# Nanobody substitutions against a Micromonosporaceae flavin reductase

The target is a flavin reductase from Micromonosporaceae, possibly a single domain of it. The site is a largely helical surface with aromatic, aliphatic and basic side chains, bordered by a proline-rich loop. All structures and binding effects described here are computed, not measured.

Target sequence: MSGSRSHIPSRPLWYCHSCPGVPWPCPPARASLLAEYADDRTALAVYLGSNLYEALADLHRLRPNPGPDAAAVFARFLAWAVPPRAPYWPEGEPSRNQRP

Starting nanobody: QVQLVETGGGLVQAGGSLRLSCAASGNNIIVNFMGWYRQAPGKQRELVAAINIRGSPFYADSVQGRFTISRDNAKNAVYLQMNSLTPEDTAVYFCNAFVLDLGDELSYGLYWGQGTQVTVSS

Folding the sequences together gives this model.
């Protein structure tokens, strides 16, 4: 029943299966996830982190040097649902102030 | 405050083995995934291995079959067993962790250790 309306990721590029050319999580997926996890924001964060891990791994396999832009992938998967600890900067840049 | 402490680096002969350890410390946290990166002089930092909260590993092609990543969720620790080392494995190895902070307000961060030197002599 929900399969044709499901906004699930299509690997390895993690576009939405149901929204041509739209990166997952697409707006409908975000809305569905917020509704599904309405009573447990921590569980949502854990779930999104699991998908983030798989996405980083897939994108790294596709382009290992220099690898995916971690800050962009973290923002895409998590920032709409869970605030980052500010300031947040991905490692790989020559800045010493990214670790508080 | 989340901190990552790395141990286990050192000097080893080619063909030898080393085991790296890293533990994440902090109150009221969930460590989601952890991993190891390395950086040799004059080269960009590269992913070596990572492991998710369920223990599912990922390896760079260059270490597949020689390195094994594992974790202990009770200790928030990750380990890298490095076998059949070659001089091309010489680098500073950095632990990282994606951490959810369950304090007053749920938040996330990506944290890094200070690095541990691994030197493989020919």
């Amino acid at each position: 029943m929900s399969g044709s309306r499901s906004h699930i990721p299509s690997r390895p590029l993690w576009y939405c299966h149901s929204c041509p050319g739209v990166p997952w999580p697409c707006p409908p997926a975000r809305a569905s996830l917020l509704a599904e996890y309405a009573d447990d924001r921590t569980a949502l964060a854990v779930y999104l982190g699991s998908n983030l891990y798989e996405a980083l791994a897939d994108l790294h396999r596709l382009r290992p040097n220099p690898g995916p832009d971690a800050a962009a992938v973290f923002a895409r998967f998590l920032a709409w649902a869970v605030p980052p600890r500010a300031p947040y900067w991905p490692e790989g840049e020559p800045s010493r102030n990214q670790r508080p | 405050q989340v901190q990552l402490v790395e141990t286990g680096g050192g000097l080893v002969q080619a063909g030898g083995s080393l085991r790296l350890s890293c533990a994440a410390s902090g109150n009221n946290i969930i460590v989601n995934f952890m991993g190891w990166y390395r950086q040799a002089p004059g080269k960009q930092r590269e992913l070596v291995a990572a492991i998710n909260i369920r223990g599912s590993p990922f390896y760079a092609d260059s270490v597949q079959g020689r390195f094994t990543i594992s974790r202990d969720n009770a200790k928030n620790a990750v380990y890298l067993q490095m076998n059949s080392l070659t001089p091309e494995d010489t680098a500073v190895y950095f632990c990282n962790a994606f951490v959810l902070d369950l304090g007053d307000e749920l938040s996330y961060g990506l944290y890094w250790g200070q690095g541990t030197q691994v030197t493989v002599s020919s």

Numbering runs sequentially along each chain, not by an antibody scheme. Substitutions are always in the binder, and each candidate is compared with the baseline, the best design so far.

## F to M at position 33, R to E at position 54

F33 in CDR1 rests on target L52, Y53, L56 and F74, while R54 in CDR2 grazes target S50. Together, the substitutions sharply lower predicted affinity. M33 loses L52 and F74, and E54 remains peripheral. Methionine may cover this hydrophobic patch less well than a ring, though the charge reversal could also matter.

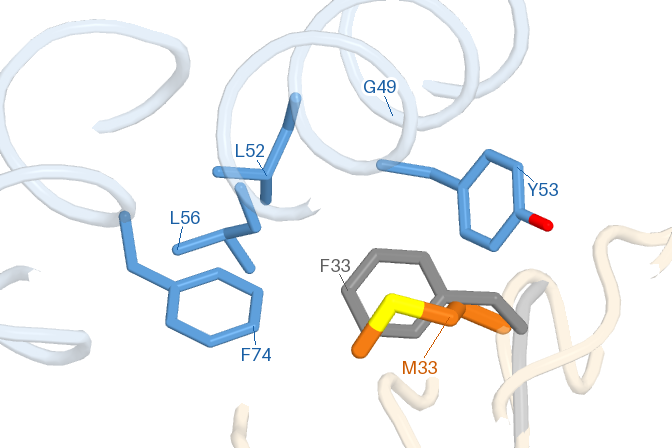
F to M at position 33 by target L52, Y53, L56 and F74, with the old side chain gray, the new orange and the target blue. Each close-up shows one of several predicted models, with close polar atoms joined by dashes; the text goes by what most predictions agree on, which may be fewer bonds.

## F to I at position 58, L to R at position 110

F58 in CDR2 lies against target A57, H60 and R61, and L110 in CDR3 against target F74. The prediction is a regression from the baseline. The pose shifts, and I58 meets Y53 and A57 but misses H60 and R61. R110 still touches F74, perhaps at the cost of bringing charge to a nonpolar contact.

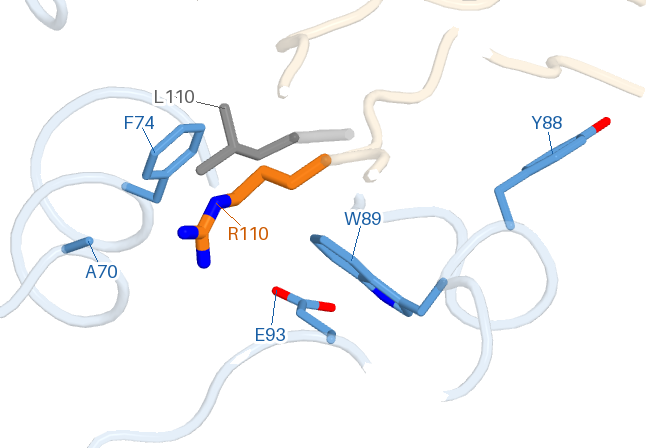
L to R at position 110, near target F74, Y88 and W89.

## N to Y at position 32, F to Y at position 33, F to P at position 58

N32 in CDR1 touches target G49, F33 covers the hydrophobic patch, and F58 reaches target H60 and R61. Of baseline and candidate, the better predicted binder is the baseline. In a shifted pose, Y32 takes over much of the patch, Y33 moves to target A70, and P58 only brushes H60. Binder A50 and S56 lose their backbone hydrogen bonds with target Y53, possibly because proline disturbs CDR2.

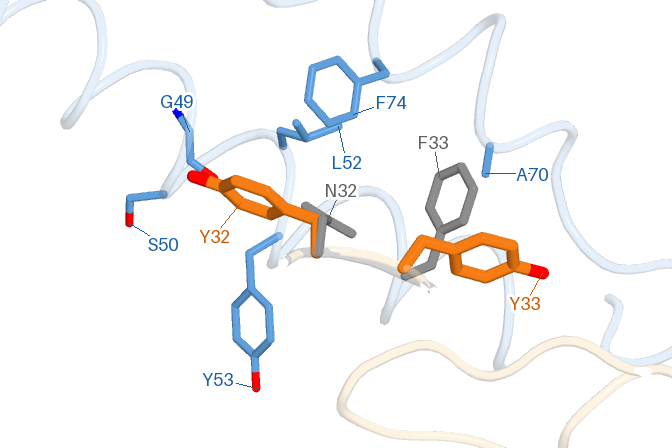
N to Y at position 32 and F to Y at position 33 near target G49, Y53 and A70, with the old binder laid onto the new pose.

## R to Y at position 54, L to W at position 100, L to W at position 102

L100 in CDR3 sits on target A45 and V46, while R54 and L102 skim target S50 and T42. Predicted affinity falls steeply, and the candidate cannot be placed with confidence. Tryptophan may be too bulky against this helix, but no contacts are available to confirm that.

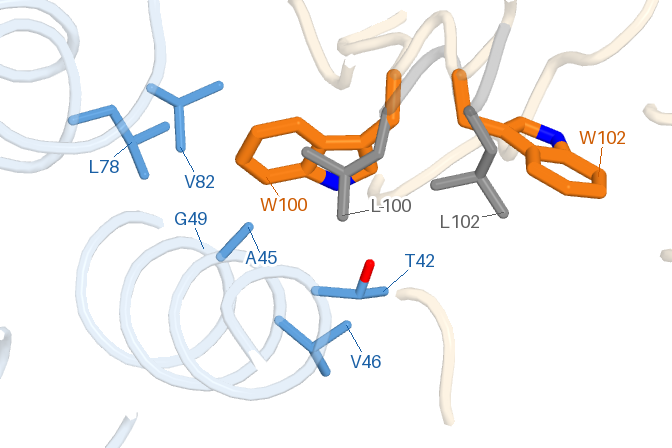
L to W at positions 100 and 102, near target T42, A45 and V46.

## N to H at position 32, F to M at position 58, F to Y at position 98

N32 touches target G49, F58 spans target A57, H60 and R61, and F98 in CDR3 nestles among target G49, L52, F74 and L78. This candidate is a predicted step down. H32 adds hydrogen bonds to V46 and S50, but M58 gives up H60 and R61, and Y98 gives up L52. The lost packing plausibly outweighs the polar gains.

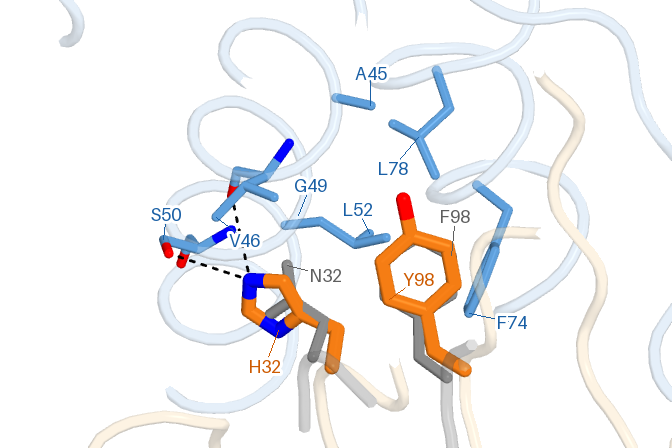
F to Y at position 98 and N to H at position 32, near target V46, S50, L52 and F74.

## N to K at position 32, F to V at position 58, Y to R at position 108

Positions 32 and 58 begin with the same contacts. Y108 in CDR3 lies across target F74, L78 and V82 to P84, pairing its backbone with P83 and R85. The baseline is by far the better predicted binder, and the candidate has no reliable pose. Arginine probably suits this nonpolar surface poorly, although any of the substitutions could be responsible.

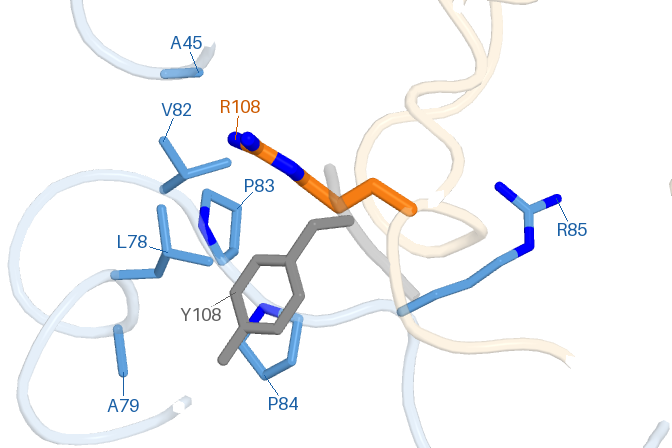
Y to R at position 108 by target L78, V82 and P83, with the variant laid onto the earlier design's pose.

## F to Y at position 58, L to F at position 106

F58 rests on target A57, H60 and R61, and L106 in CDR3 on target R41 and V82. The pair raises predicted affinity and becomes the baseline. Y58 keeps the ring's packing while hydrogen bonding to H60 and, through backbone, to Y53. F106 extends to target T42 and A45. Either could account for the gain.

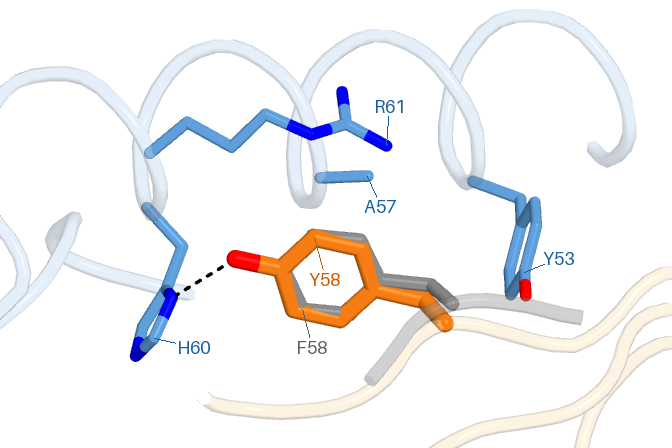
F to Y at position 58, beside target Y53, A57, H60 and R61.

## N to V at position 32, F to I at position 106, S to F at position 107

N32 touches target G49, F106 covers target R41, T42, A45 and V82, and S107 hardly meets the target's V82 to R85 loop. The prediction is an improvement, so all three carry forward. V32 stays on G49, I106 releases A45, and F107 settles on P83, P84 and R85. Aromatic rings pack well against proline, which may contribute.

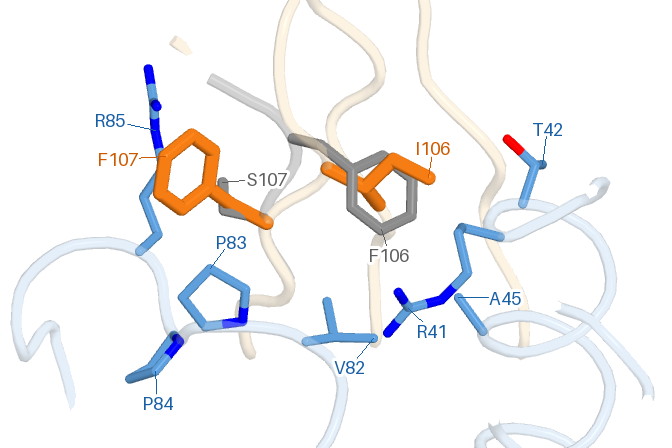
F to I at position 106 and S to F at position 107, by target R41, T42 and V82 to R85.

## Y to R at position 58, F to S at position 107

Y58 now hydrogen bonds to target H60 and the R61 backbone, and F107 covers target P83 to R85. The predictions strongly prefer the baseline. The pose shifts, R58 meets only Y53 and A57, and S107 only R85. Arginine is probably a poor neighbor for H60 and the positively charged R61.

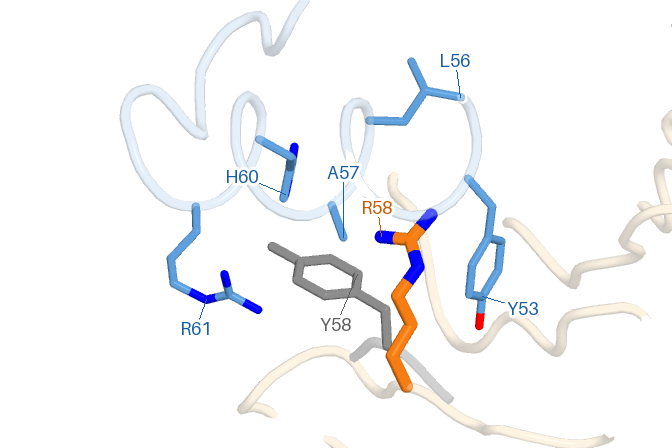
Y to R at position 58, near target Y53, A57, H60 and R61.

## Y to F at position 58, F to S at position 107

Again Y58 starts on target H60 and R61, and F107 on the target's proline loop. These substitutions lower predicted affinity. F58 preserves the packing without the hydrogen bonds, and S107 scarcely reaches the loop. The loss is milder than with R58, suggesting that the ring itself is valuable.

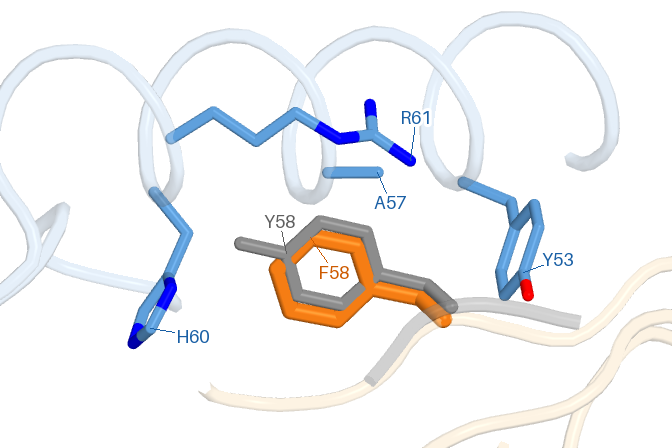
Y to F at position 58, against target A57, H60 and R61.

## I to L at position 106, F to T at position 107

I106 touches target R41, T42 and V82, and F107 touches target P83 to R85. The prediction shows essentially no change, and the baseline stands. L106 drops T42, while T107 maintains the loop contacts. Position 107 therefore seems not to require a ring.

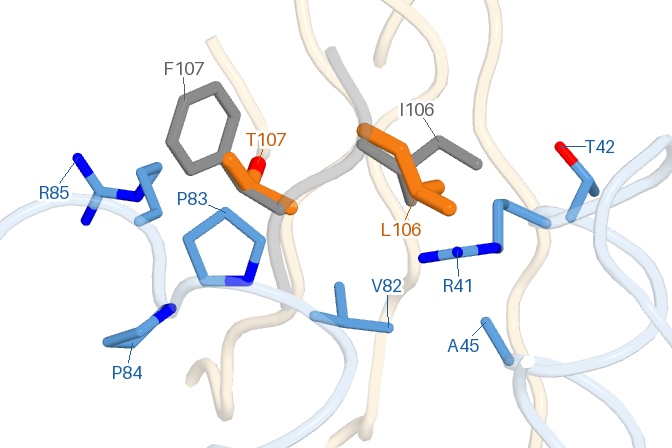
I to L at position 106 and F to T at position 107, by target R41, T42 and V82 to R85.

## S to K at position 56, D to N at position 101, E to D at position 105

S56 in CDR2 makes a backbone hydrogen bond with target Y53. In CDR3, D101 forms a salt bridge with target R85, and E105 has no lasting contact. Neither design is clearly the better predicted binder, so the baseline stays. K56 gains a salt bridge to target E54 but approaches the like-charged target R11, while N101 lets go of R85. These effects may cancel.

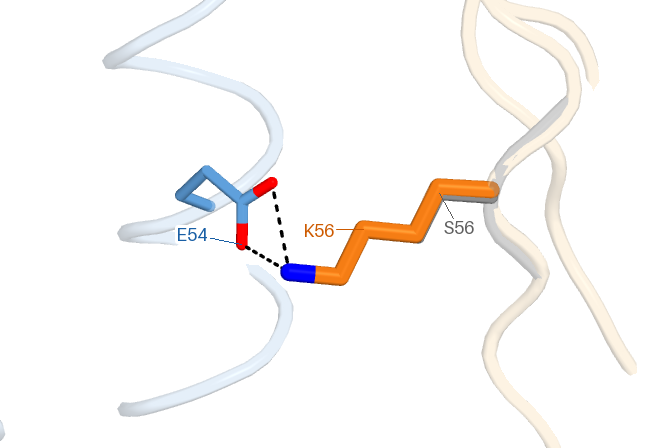
S to K at position 56, beside target E54.

## I to Y at position 30, I to W at position 51, N to Y at position 52, F to L at position 98

I30 in CDR1 grazes target T42 and V46. In CDR2, I51 brushes target Y53 and N52 rests on it, while F98 meets target L52, F74 and L78. Predicted affinity drops heavily, with no dependable pose. Crowding near Y53 and loss of the F98 ring are both possible causes.

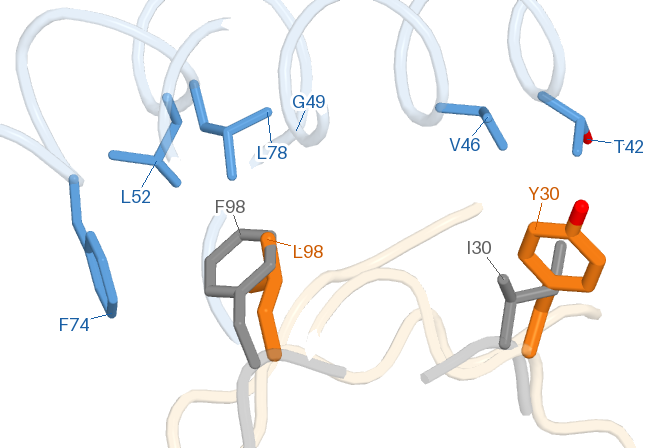
F to L at position 98 and I to Y at position 30, near target T42, V46, L52, F74 and L78.

## I to P at position 51, Y to M at position 108, L to I at position 110, Y to K at position 111

I51 brushes target Y53, Y108 lines the target from L78 to the proline loop, L110 touches target F74, and Y111 touches target Y88 and R96. The result is a large predicted regression, and the pose is uncertain. Proline may distort the CDR2 strand while CDR3 loses aromatic packing, but these effects cannot be separated.

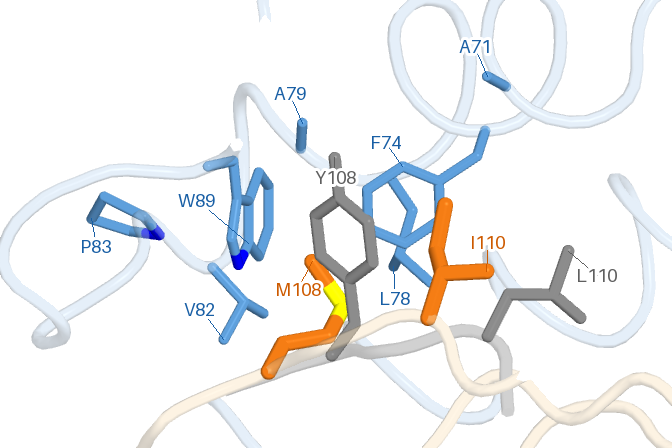
Y to M at position 108 and L to I at position 110, near target F74, L78 and V82.

## Y to F at position 58, D to F at position 101, I to L at position 106, F to S at position 107

Y58 bonds to target H60 and R61, D101 pairs with target R85, I106 touches target R41, T42 and V82, and F107 covers the loop. The better predicted binder is the baseline. F58 loses the hydrogen bonds to H60 and R61, F101 trades the salt bridge for packing, L106 loses T42, and S107 keeps only R85. The result resembles the earlier F58 and S107 candidate, so that shared pair is the likely cost.

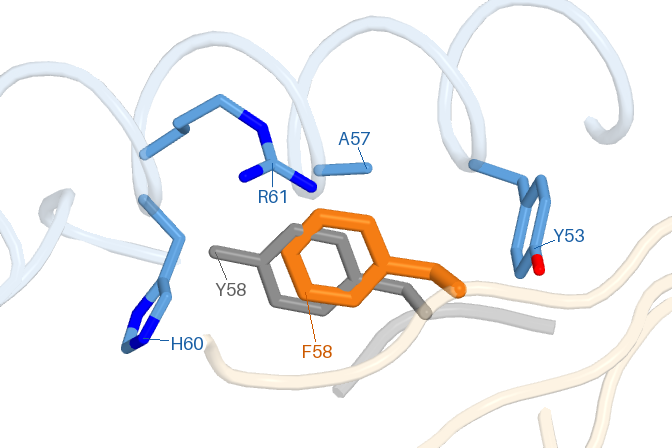
Y to F at position 58, near target Y53, H60 and R61.

## S to K at position 56, D to N at position 101, E to D at position 105, L to F at position 110

S56 bonds to target Y53, D101 pairs with target R85, E105 has no steady partner, and L110 touches target F74. This set raises predicted affinity and becomes the baseline. K56 again pairs with target E54, N101 releases R85, and binder Y111 now packs against that arginine. The first three substitutions were neutral together, so F110 earns the credit in this background, probably through ring-to-ring packing with F74.

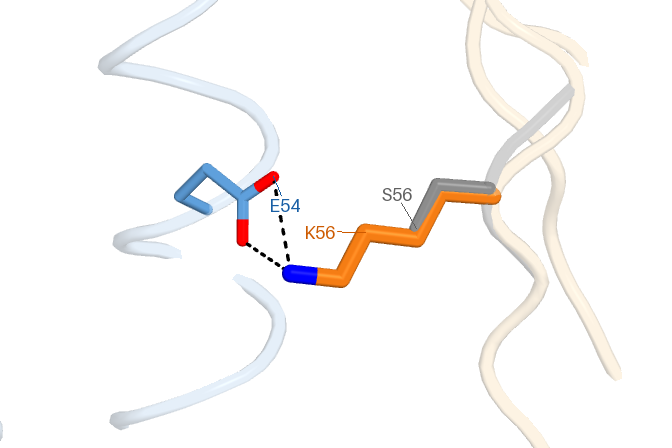
S to K at position 56, next to target E54.

## F to N at position 33, Y to E at position 58, F to V at position 107, Y to L at position 108

F33 covers target L52, Y53 and L56, Y58 holds target H60 and R61, and F107 and Y108 lie along the proline loop. The candidate falls far below the baseline in the predictions and adopts a different pose. N33 hydrogen bonds to target S50, and E58 pairs with target R11 but nears target D58. V107 leaves the loop, and L108 keeps only target F74 and L78. Removing so many rings probably undoes the original fit.

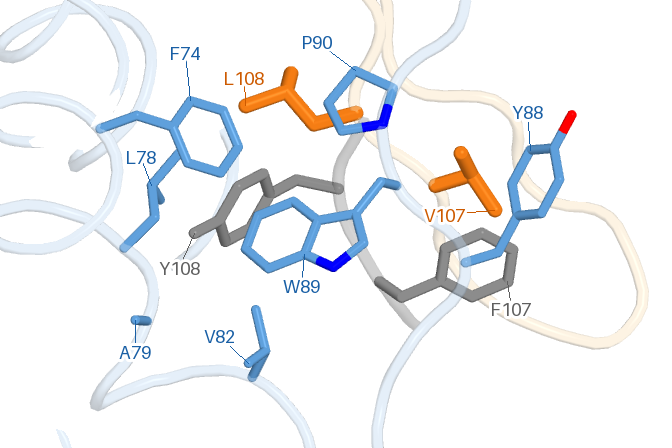
Y to L at position 108 and F to V at position 107, near target F74, L78, Y88 and P90.

## What this target wants from a binder

The best design carries V32, K56, Y58, N101, D105, I106, F107 and F110. It is predicted to bind far better than the start, with a confidently modelled interface.

Final nanobody: QVQLVETGGGLVQAGGSLRLSCAASGNNIIVVFMGWYRQAPGKQRELVAAINIRGKPYYADSVQGRFTISRDNAKNAVYLQMNSLTPEDTAVYFCNAFVLNLGDDIFYGFYWGQGTQVTVSS

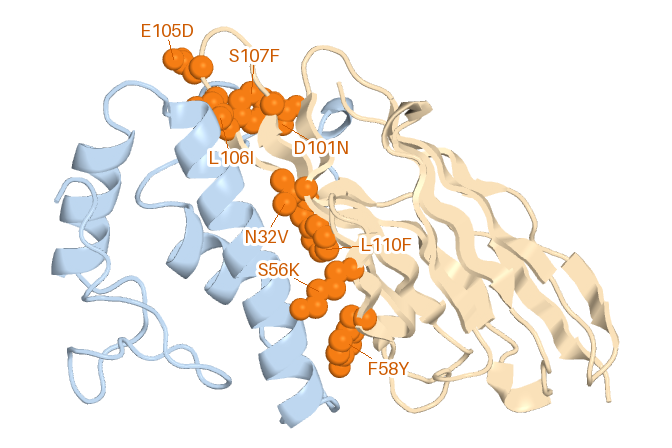
The final complex, with the target pale blue, the binder pale orange and side chains that differ from the start as orange spheres.

The predictions favor aromatic coverage of the target's hydrophobic face: binder F33 on L52, Y53 and L56, F98 on L52, F74 and L78, and Y108 reaching from F74 to the proline loop, where it also pairs backbones. Every candidate replacing one of these fares worse, though always alongside other substitutions. Phenylalanine at position 110, against target F74, is the only individually isolated gain.

At position 58 they favor tyrosine, which combines packing with hydrogen bonds to target H60 and R61. Position 106 accepts varied hydrophobic side chains, and position 107 appears to accept phenylalanine or threonine against the loop. The salt bridge from position 101 to target R85 seems dispensable, at least when K56 pairs with target E54.

The modelled results argue against nonaromatic residues at position 58, and more tentatively against serine at 107, arginine at 108 or 110, proline in CDR2, and added bulk at 51, 52, 100 or 102. New polar contacts do not appear to make up for lost aromatic packing.